Reading a nanobody interface one edit at a time

The target, a bacterial DUF721 domain-containing protein: MSFQTLKKTLLTSSLITKHGLRKQIEAAVVVEEAQKTLAKVCDDAVAERVRAHSVRAGILVYVTASSPAASEVRARAGEIVRHLAKVLGTTVVKTIIVRIS

The starting nanobody: QVQLVESGGGLVQTGDSLRLSCAASGRTSRINLMGWFRQAPGKERELVAAITSSGRNTYYADFAKGRFTISRDNAKNMLYLRMSSLKPEDTAVYYCAAARLLISGGGSEFEEYWGQGTQVTVSS

Backbone model:
Amino acid sequence: MSFQTLKKTLLTSSLITKHGLRKQIEAAVVVEEAQKTLAKVCDDAVAERVRAHSVRAGILVYVTASSPAASEVRARAGEIVRHLAKVLGTTVVKTIIVRIS
Amino acid sequence: QVQLVESGGGLVQTGDSLRLSCAASGRTSRINLMGWFRQAPGKERELVAAITSSGRNTYYADFAKGRFTISRDNAKNMLYLRMSSLKPEDTAVYYCAAARLLISGGGSEFEEYWGQGTQVTVSS
């Protein structure tokens, strides 16, 4: 079963939506999973030098000061997207952008 | 399967502090959000605070800001709520919740798991 609602309740979903936090929490969760994904797909050295920054409209932005780290992330972008789909249960990230700062 | 067990509730006086604990067990690796909710008699269950799996992002209901602190210890699979400056209005059953965010189709859902709750009673 790929979708499970064991104790899903209208009250819990309604309370989060009522506080205006739903989209904010969703984005934060995606960014945190994206950060974890760097260590799993690339390696710890890349994960230390690259930060998952934001997600909007299926575009995940990573930021780094390291051109070699940026190149590694770009080379593995497809793997990162596939891993995020597996962890989050759907394809929430379609495109990865890496910005050098 | 995720199991959540709350502890640390009890009877305290106005102005006291109390720390609630929640032990998570089972298949916790996919949990990406945890939180505390409370329900007073005759009222709807309401969010107190939420925290993401890394511990870096926290969210508080207005009544909790400045008085309550949510935190977690990922090595021990523990979630905490430190409550200070307690008031009689804080009297409620406090529930630990854990969720896995799922995004499918044109929307998103949380798979949620709940503890059985711990009573907090604040006397005058």
């Amino acid at each position: 079963m790929s979708f499970q609602t064991l104790k899903k309740t209208l009250l819990t979903s309604s309370l989060i939506t009522k506080h205006g936090l739903r989209k904010q929490i969703e984005a934060a969760v995606v960014v945190e999973e994206a950060q974890k994904t760097l260590a799993k797909v690339c390696d710890d050295a890349v994960a230390e030098r690259v930060r998952a920054h934001s997600v909007r409209a299926g575009i995940l932005v990573y930021v780094t000061a390291s051109s070699p780290a940026a190149s590694e992330v770009r080379a593995r972008a497809g793997e990162i997207v596939r891993h995020l789909a597996k962890v989050l249960g759907t394809t929430v990230v379609k495109t990865i952008i890496v910005r050098i700062s | 399967q995720v199991q959540l067990v709350e502890s640390g509730g009890g009877l305290v006086q106005t102005g006291d502090s109390l720390r609630l604990s929640c032990a998570a067990s089972g298949r916790t690796s996919r949990i990406n959000l945890m939180g505390w909710f409370r329900q007073a008699p005759g009222k709807e269950r309401e969010l107190v605070a939420a925290i993401t799996s890394s511990g870096r992002n926290t969210y508080y209901a207005d009544f909790a800001k400045g008085r309550f602190t949510i935190s977690r210890d990922n090595a021990k699979n523990m979630l905490y709520l430190r409550m200070s400056s307690l008031k009689p209005e804080d009297t409620a059953v406090y529930y630990c919740a854990a969720a896995r965010l799922l995004i499918s189709g044109g929307g998103s859902e949380f798979e949620e798991y709940w503890g059985q709750g711990t009573q907090v009673t604040v006397s005058s």

Residues are numbered sequentially along each chain, not by an antibody scheme. The site is largely helical, running from target T9 to K36, with an adjoining patch at V87 to V92 where a helix gives way to a loop. At the start, the binder's CDR1 rests on target I25 and V29, CDR2 gathers around E32, and CDR3 reaches R22, E26 and the loop. Binder framework residues F37 and W114 lie against target T12.

Every structure and outcome here is a computer model's view of the interface, and none comes from the lab. Each variant is built on and compared with the reference, meaning the best design so far.

Does I103F, in CDR3, compromise binding?

Prediction: It doesn't; it strengthens it. Binder I103 lies against target T90 and V92. Phenylalanine keeps V92, trades T90 for E26, V30 and L88, and makes a backbone-to-backbone hydrogen bond with L88. The larger ring probably fills this mostly hydrophobic patch better. The variant becomes the reference.

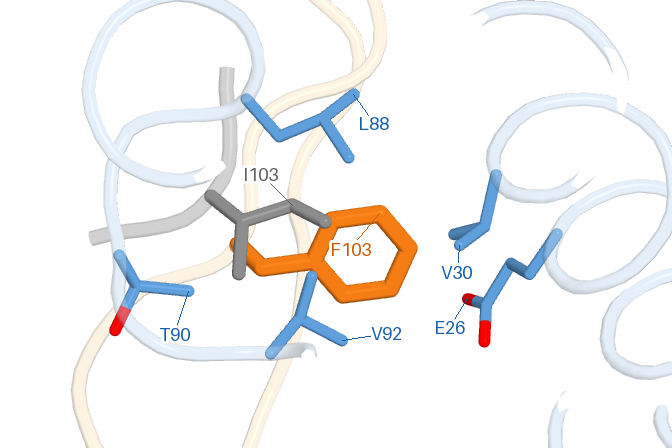
I103F with target E26, V30, L88, T90 and V92; in the close-ups, the old side chain is gray, the new one orange and the target's residues blue. Each close-up shows one of several predicted models, with close polar atoms joined by dashes; the text follows the consensus of the predictions, so the two can differ.

Where does R56Y, in CDR2, land relative to the reference?

Prediction: On par. Binder R56 sits near the like charge of target R51, whereas tyrosine only grazes target E32. Elsewhere, binder F110 gains target S13 and I16, and F103 loses its packing on L88. Removing the possible repulsion brings no clear benefit, and R56 stays.

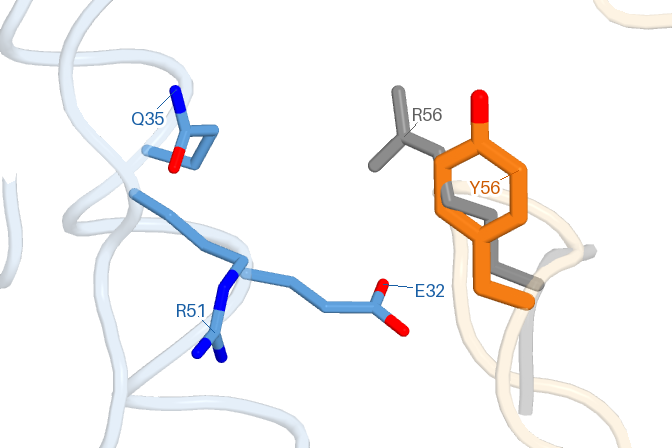
R56Y with target E32, Q35 and R51.

What does L102E, in CDR3, mean for target engagement?

Prediction: Probably much weaker engagement. Leucine only brushes target V87 and L88, and glutamate brushes L88, while binder E112 gains packing on target L10. Such small changes do not explain the large loss, though a negative charge may be unwelcome here. The edit is dropped.

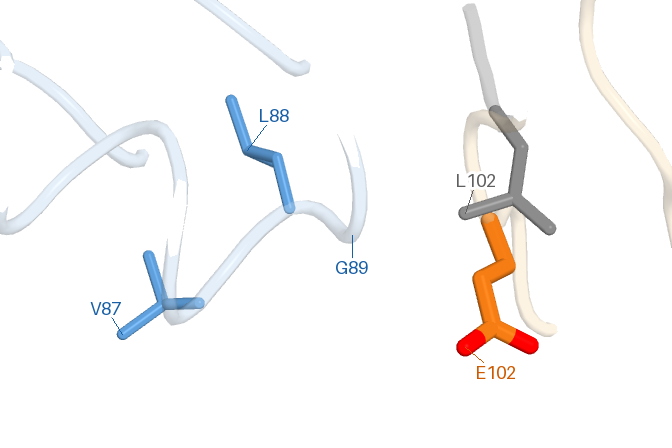
L102E with target V87, L88 and G89.

Is complex formation favoured or disfavoured by L102R?

Prediction: Favoured. Like glutamate, arginine trades leucine's faint contacts for a light touch on target L88 alone, so contacts cannot separate the two. Charge might: L88 ends a helix, and a helix's C-terminal end tends to suit positive charge over negative. The reference now carries L102R/I103F.

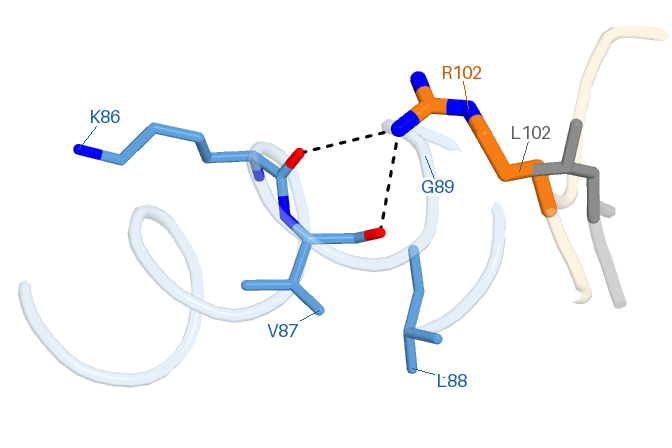
L102R with target K86, V87, L88 and G89.

Would you keep R56K or drop it?

Prediction: Either way; binding doesn't shift. In this reference, arginine skims target E32 and Q35, and lysine skims only E32. With tyrosine also tolerated, binder position 56 looks peripheral. The reference stands.

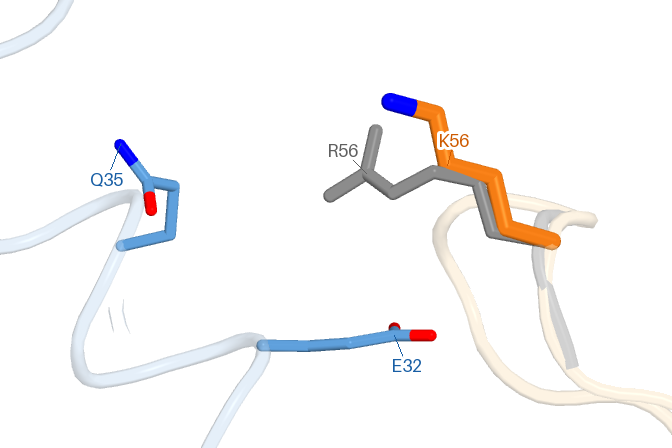
R56K with target E32 and Q35.

Is the G105S variant, edited in CDR3, expected to bind more strongly?

Prediction: No, it appears comparable. Glycine just reaches target T91, serine finds no lasting contact, and binder F110 comes off target R22. The added hydroxyl seems to have nothing to offer here, so G105 stays.

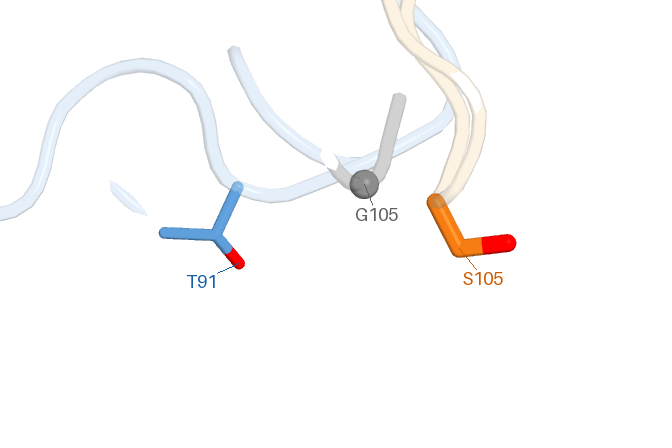
G105S with target T91.

Does S108N, in CDR3, compromise binding?

Prediction: Yes, binding is compromised. Serine hydrogen-bonds to target R22 and E26 and has a backbone hydrogen bond with R22 as well. Asparagine keeps only the E26 bond, and binder F110 leaves R22. New hydrogen bonds from binder Y59 and E112 to the target backbone at Q24 and L11 do not compensate. The longer side chain probably cannot satisfy both charged partners, and S108 stays.

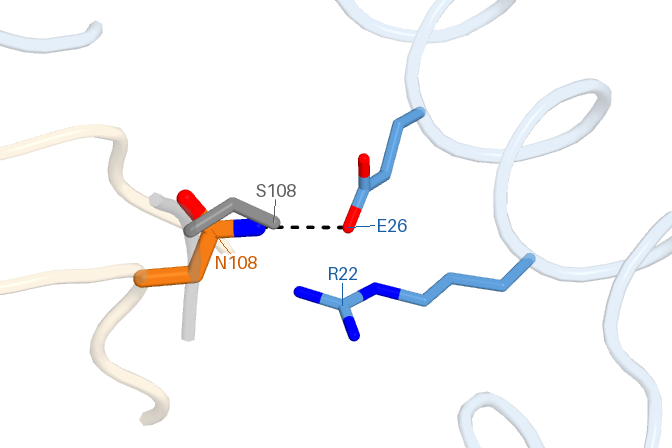
S108N with target R22 and E26.

Where does S108Y land relative to the reference?

Prediction: Far below it. Tyrosine packs against target I16, R22 and E26 and hydrogen-bonds to R22, but serine's E26 bond and backbone bond to R22 are gone. The binder shifts, with its F110 leaving target R22 and meeting K8. Both substitutions suggest that this spot needs a small polar residue, and serine is retained.

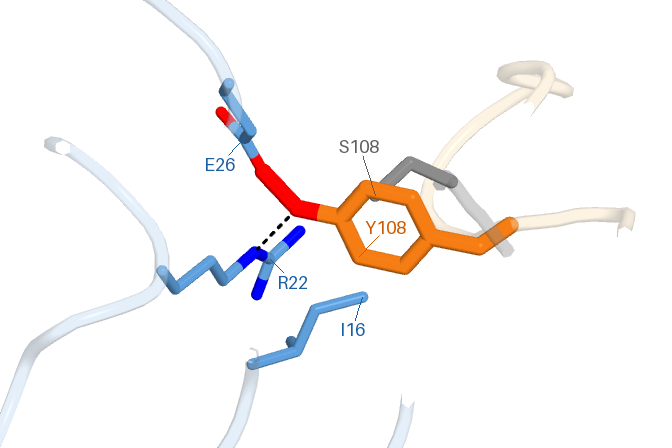
S108Y with target I16, R22 and E26.

What does T52I, in CDR2, mean for target engagement?

Prediction: Probably much weaker engagement. Threonine packs on target E32 and hydrogen-bonds to it, while isoleucine, lacking a hydroxyl, lies against I25 and A28. The pose moves: binder S53 loses its bond to target K36, S54 loses a bond to E32 and N57 comes off A28, though F110 gains I16. The hydroxyl seems to hold a wider polar network in place, so T52 stays.

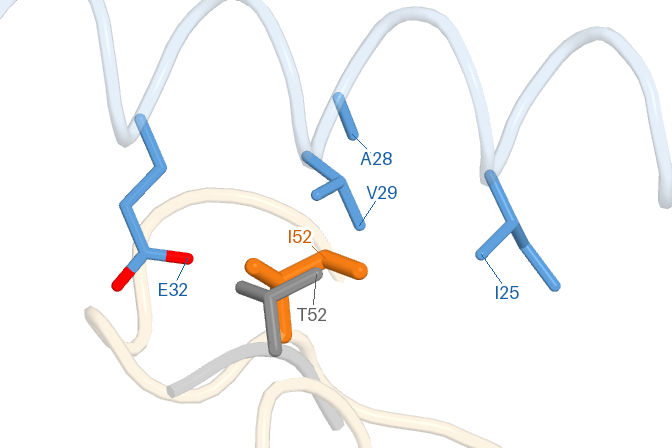
T52I with target I25, A28, V29 and E32.

Is complex formation favoured or disfavoured by N57T, also in CDR2?

Prediction: Disfavoured. Both residues rest on target A28, but only asparagine hydrogen-bonds to E32, perhaps because threonine is too short. A new bond from binder Y59 to the backbone of target Q24 does not make up the difference. N57 stays.

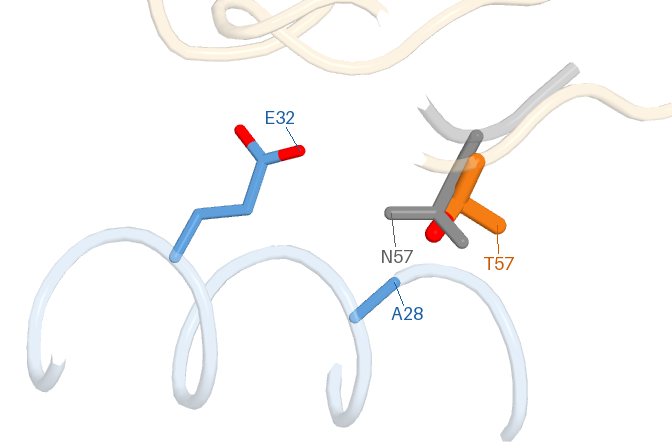
N57T with target A28 and E32.

Would you keep R100T, in CDR3, or drop it?

Prediction: Drop it; binding suffers badly. Arginine only grazes target K86 and V87, and threonine has no stable contact. Yet the binder moves, separating its T52 from target E32 and breaking the bond from its S53 to K36. Binder F103, F110 and E112 pick up contacts with target T90, T12 and L11 respectively. R100's own contacts do not explain the loss; it may help shape CDR3.

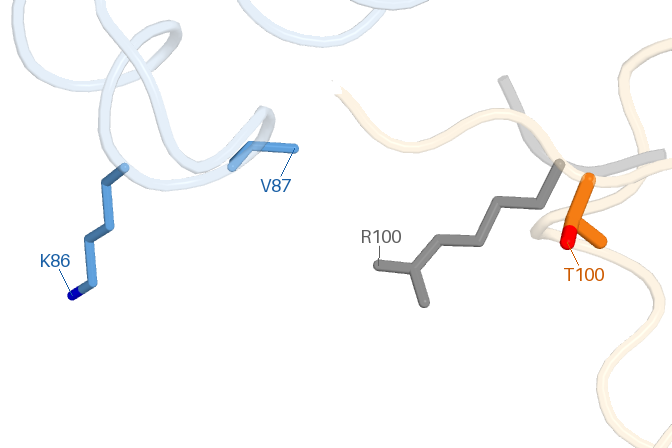
R100T with target K86 and V87.

Is the Y59N variant, edited in CDR2, expected to bind more strongly?

Prediction: No, it appears to bind more weakly. Tyrosine covers target L21 and I25, while asparagine meets Q24 and I25. Binder L33, L47 and A50 gain packing on target V29, L21 and I25 respectively, but binder N57 loses its bond to E32. A small amide is probably a poorer cover for this hydrophobic face, and Y59 stays.

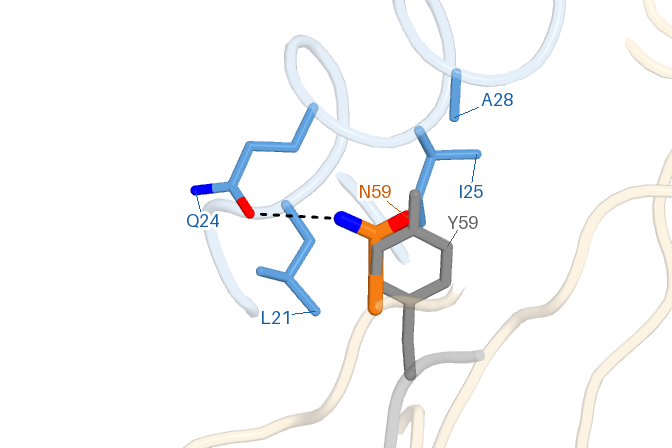
Y59N with target L21, Q24, I25 and A28.

Does L101I, in CDR3, compromise binding?

Prediction: It doesn't; it strengthens it. Leucine packs on target E26 and V29, whereas isoleucine only lightly touches I25, V29 and L88. Lighter contact does not explain the gain, though branching nearer the backbone may steady the loop. The reference now carries L101I/L102R/I103F.

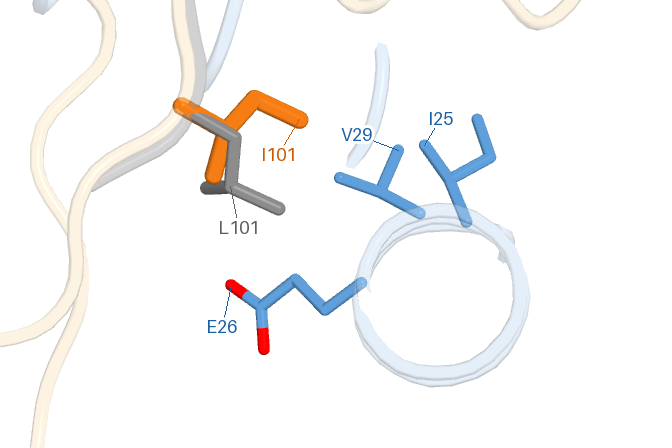
L101I with target I25, E26 and V29.

Where does F110W, in CDR3, land relative to the reference?

Prediction: On par. Phenylalanine here lies against target T12 and S13. Tryptophan packs on L10 and E26 instead and hydrogen-bonds to E26, while binder S108 loses its backbone bond to target R22. Gains and losses appear to cancel, and F110 stays.

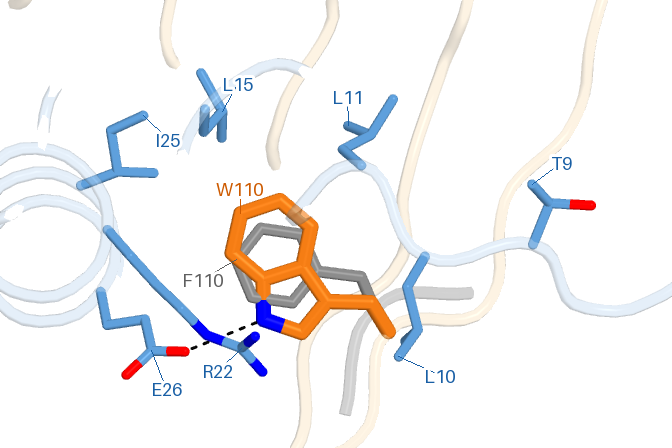
F110W with target T9, L10, L11, L15, R22, I25 and E26.

What does S104R, in CDR3, mean for target engagement?

Prediction: Probably no change in engagement. Serine and arginine both merely brush target T91, so the added length and charge seem to find no partner. The reference is unchanged.

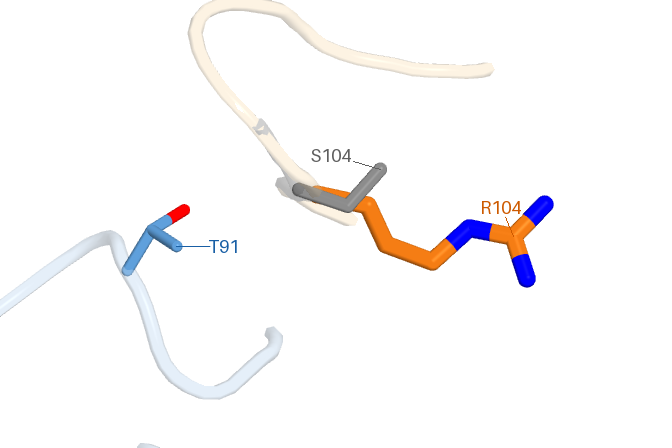
S104R with target T91.

Is complex formation favoured or disfavoured by E111L, in CDR3?

Prediction: Disfavoured. Glutamate has no persistent target contact, and leucine only skims target K8. The contacts leave the loss unexplained, although a negative charge may suit the neighbourhood of that lysine better than a hydrophobic group. E111 stays.

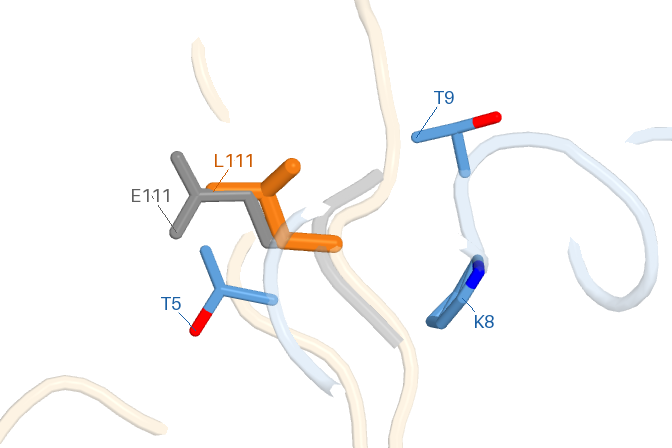
E111L with target T5, K8 and T9.

Would you keep F103K or drop it?

Prediction: Drop it; binding suffers badly. Phenylalanine packs against target E26, V30, L88 and V92 and shares a backbone hydrogen bond with L88. With lysine, the complex cannot be modelled reliably, so its contacts are unknown. A charged tip is likely a poor fit among those nonpolar side chains.

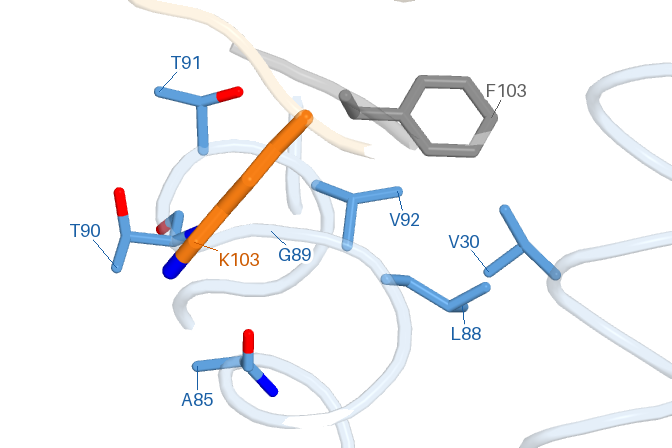
F103K laid onto the reference's pose, with target V30, A85, L88, G89, T90, T91 and V92.

Is the I101Y variant expected to bind more strongly?

Prediction: No, it appears to bind far more weakly. Isoleucine sits lightly against target I25, V29 and L88, and the tyrosine variant yields no trustworthy arrangement. As leucine and isoleucine both fit, the space may simply be too tight for a ring. I101 stays.

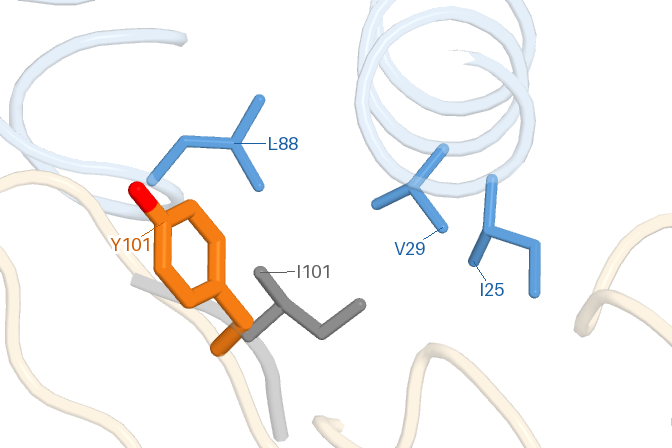
I101Y laid onto the reference's pose, with target I25, V29 and L88.

Does F103D compromise binding?

Prediction: Yes, severely. Aspartate removes the ring that rests on target E26, V30, L88 and V92, and again the binder's placement is uncertain. With both charges faring poorly and phenylalanine ahead of isoleucine, the patch appears to reward hydrophobic bulk. F103 stays.

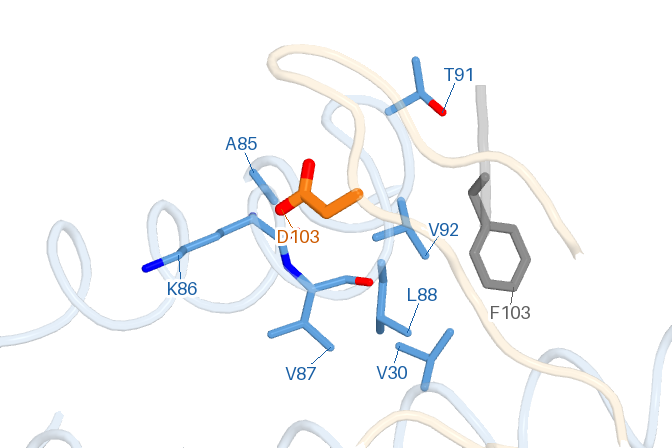
F103D laid onto the reference's pose, with target V30, A85, K86, V87, L88, T91 and V92.

The best design overall carries L101I/L102R/I103F. It is predicted to bind far better than the start, and its interface is modelled with confidence.

Its sequence: QVQLVESGGGLVQTGDSLRLSCAASGRTSRINLMGWFRQAPGKERELVAAITSSGRNTYYADFAKGRFTISRDNAKNMLYLRMSSLKPEDTAVYYCAAARIRFSGGGSEFEEYWGQGTQVTVSS

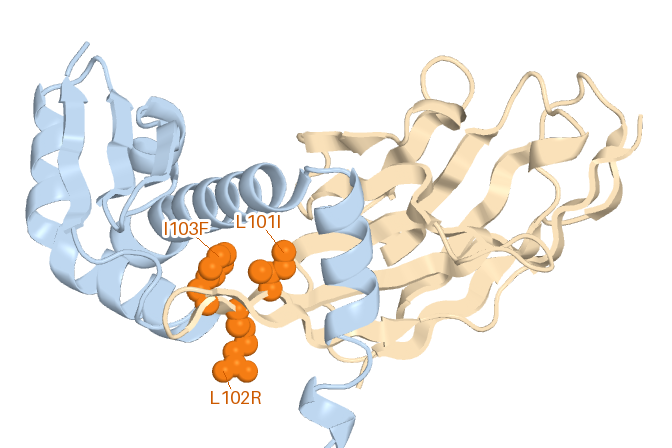
The whole final complex, with the target pale blue, the binder pale orange and the side chains that differ from the start as orange spheres.

For this target, the predictions favour a large hydrophobic ring at binder 103, set against target V30, L88 and V92, with a compact branched residue at 101 and arginine at 102. They favour keeping binder T52 and N57, which join S54 in hydrogen-bonding to target E32, and small, polar S108 at target R22 and E26. Binder Y59 suits target L21 and I25. Binder F37, E112 and W114 gather on target T12, and binder E44 forms a salt bridge with target K18, though none of these is tested by an edit.

Binder positions 56, 104, 105 and 110 tolerate the edits tried. The predictions argue against charge at 103, glutamate at 102, tyrosine at 101, larger residues at 108 and loss of the hydrogen bonds to target E32. They also favour leaving binder R100 and E111 in place, however little those residues touch the target.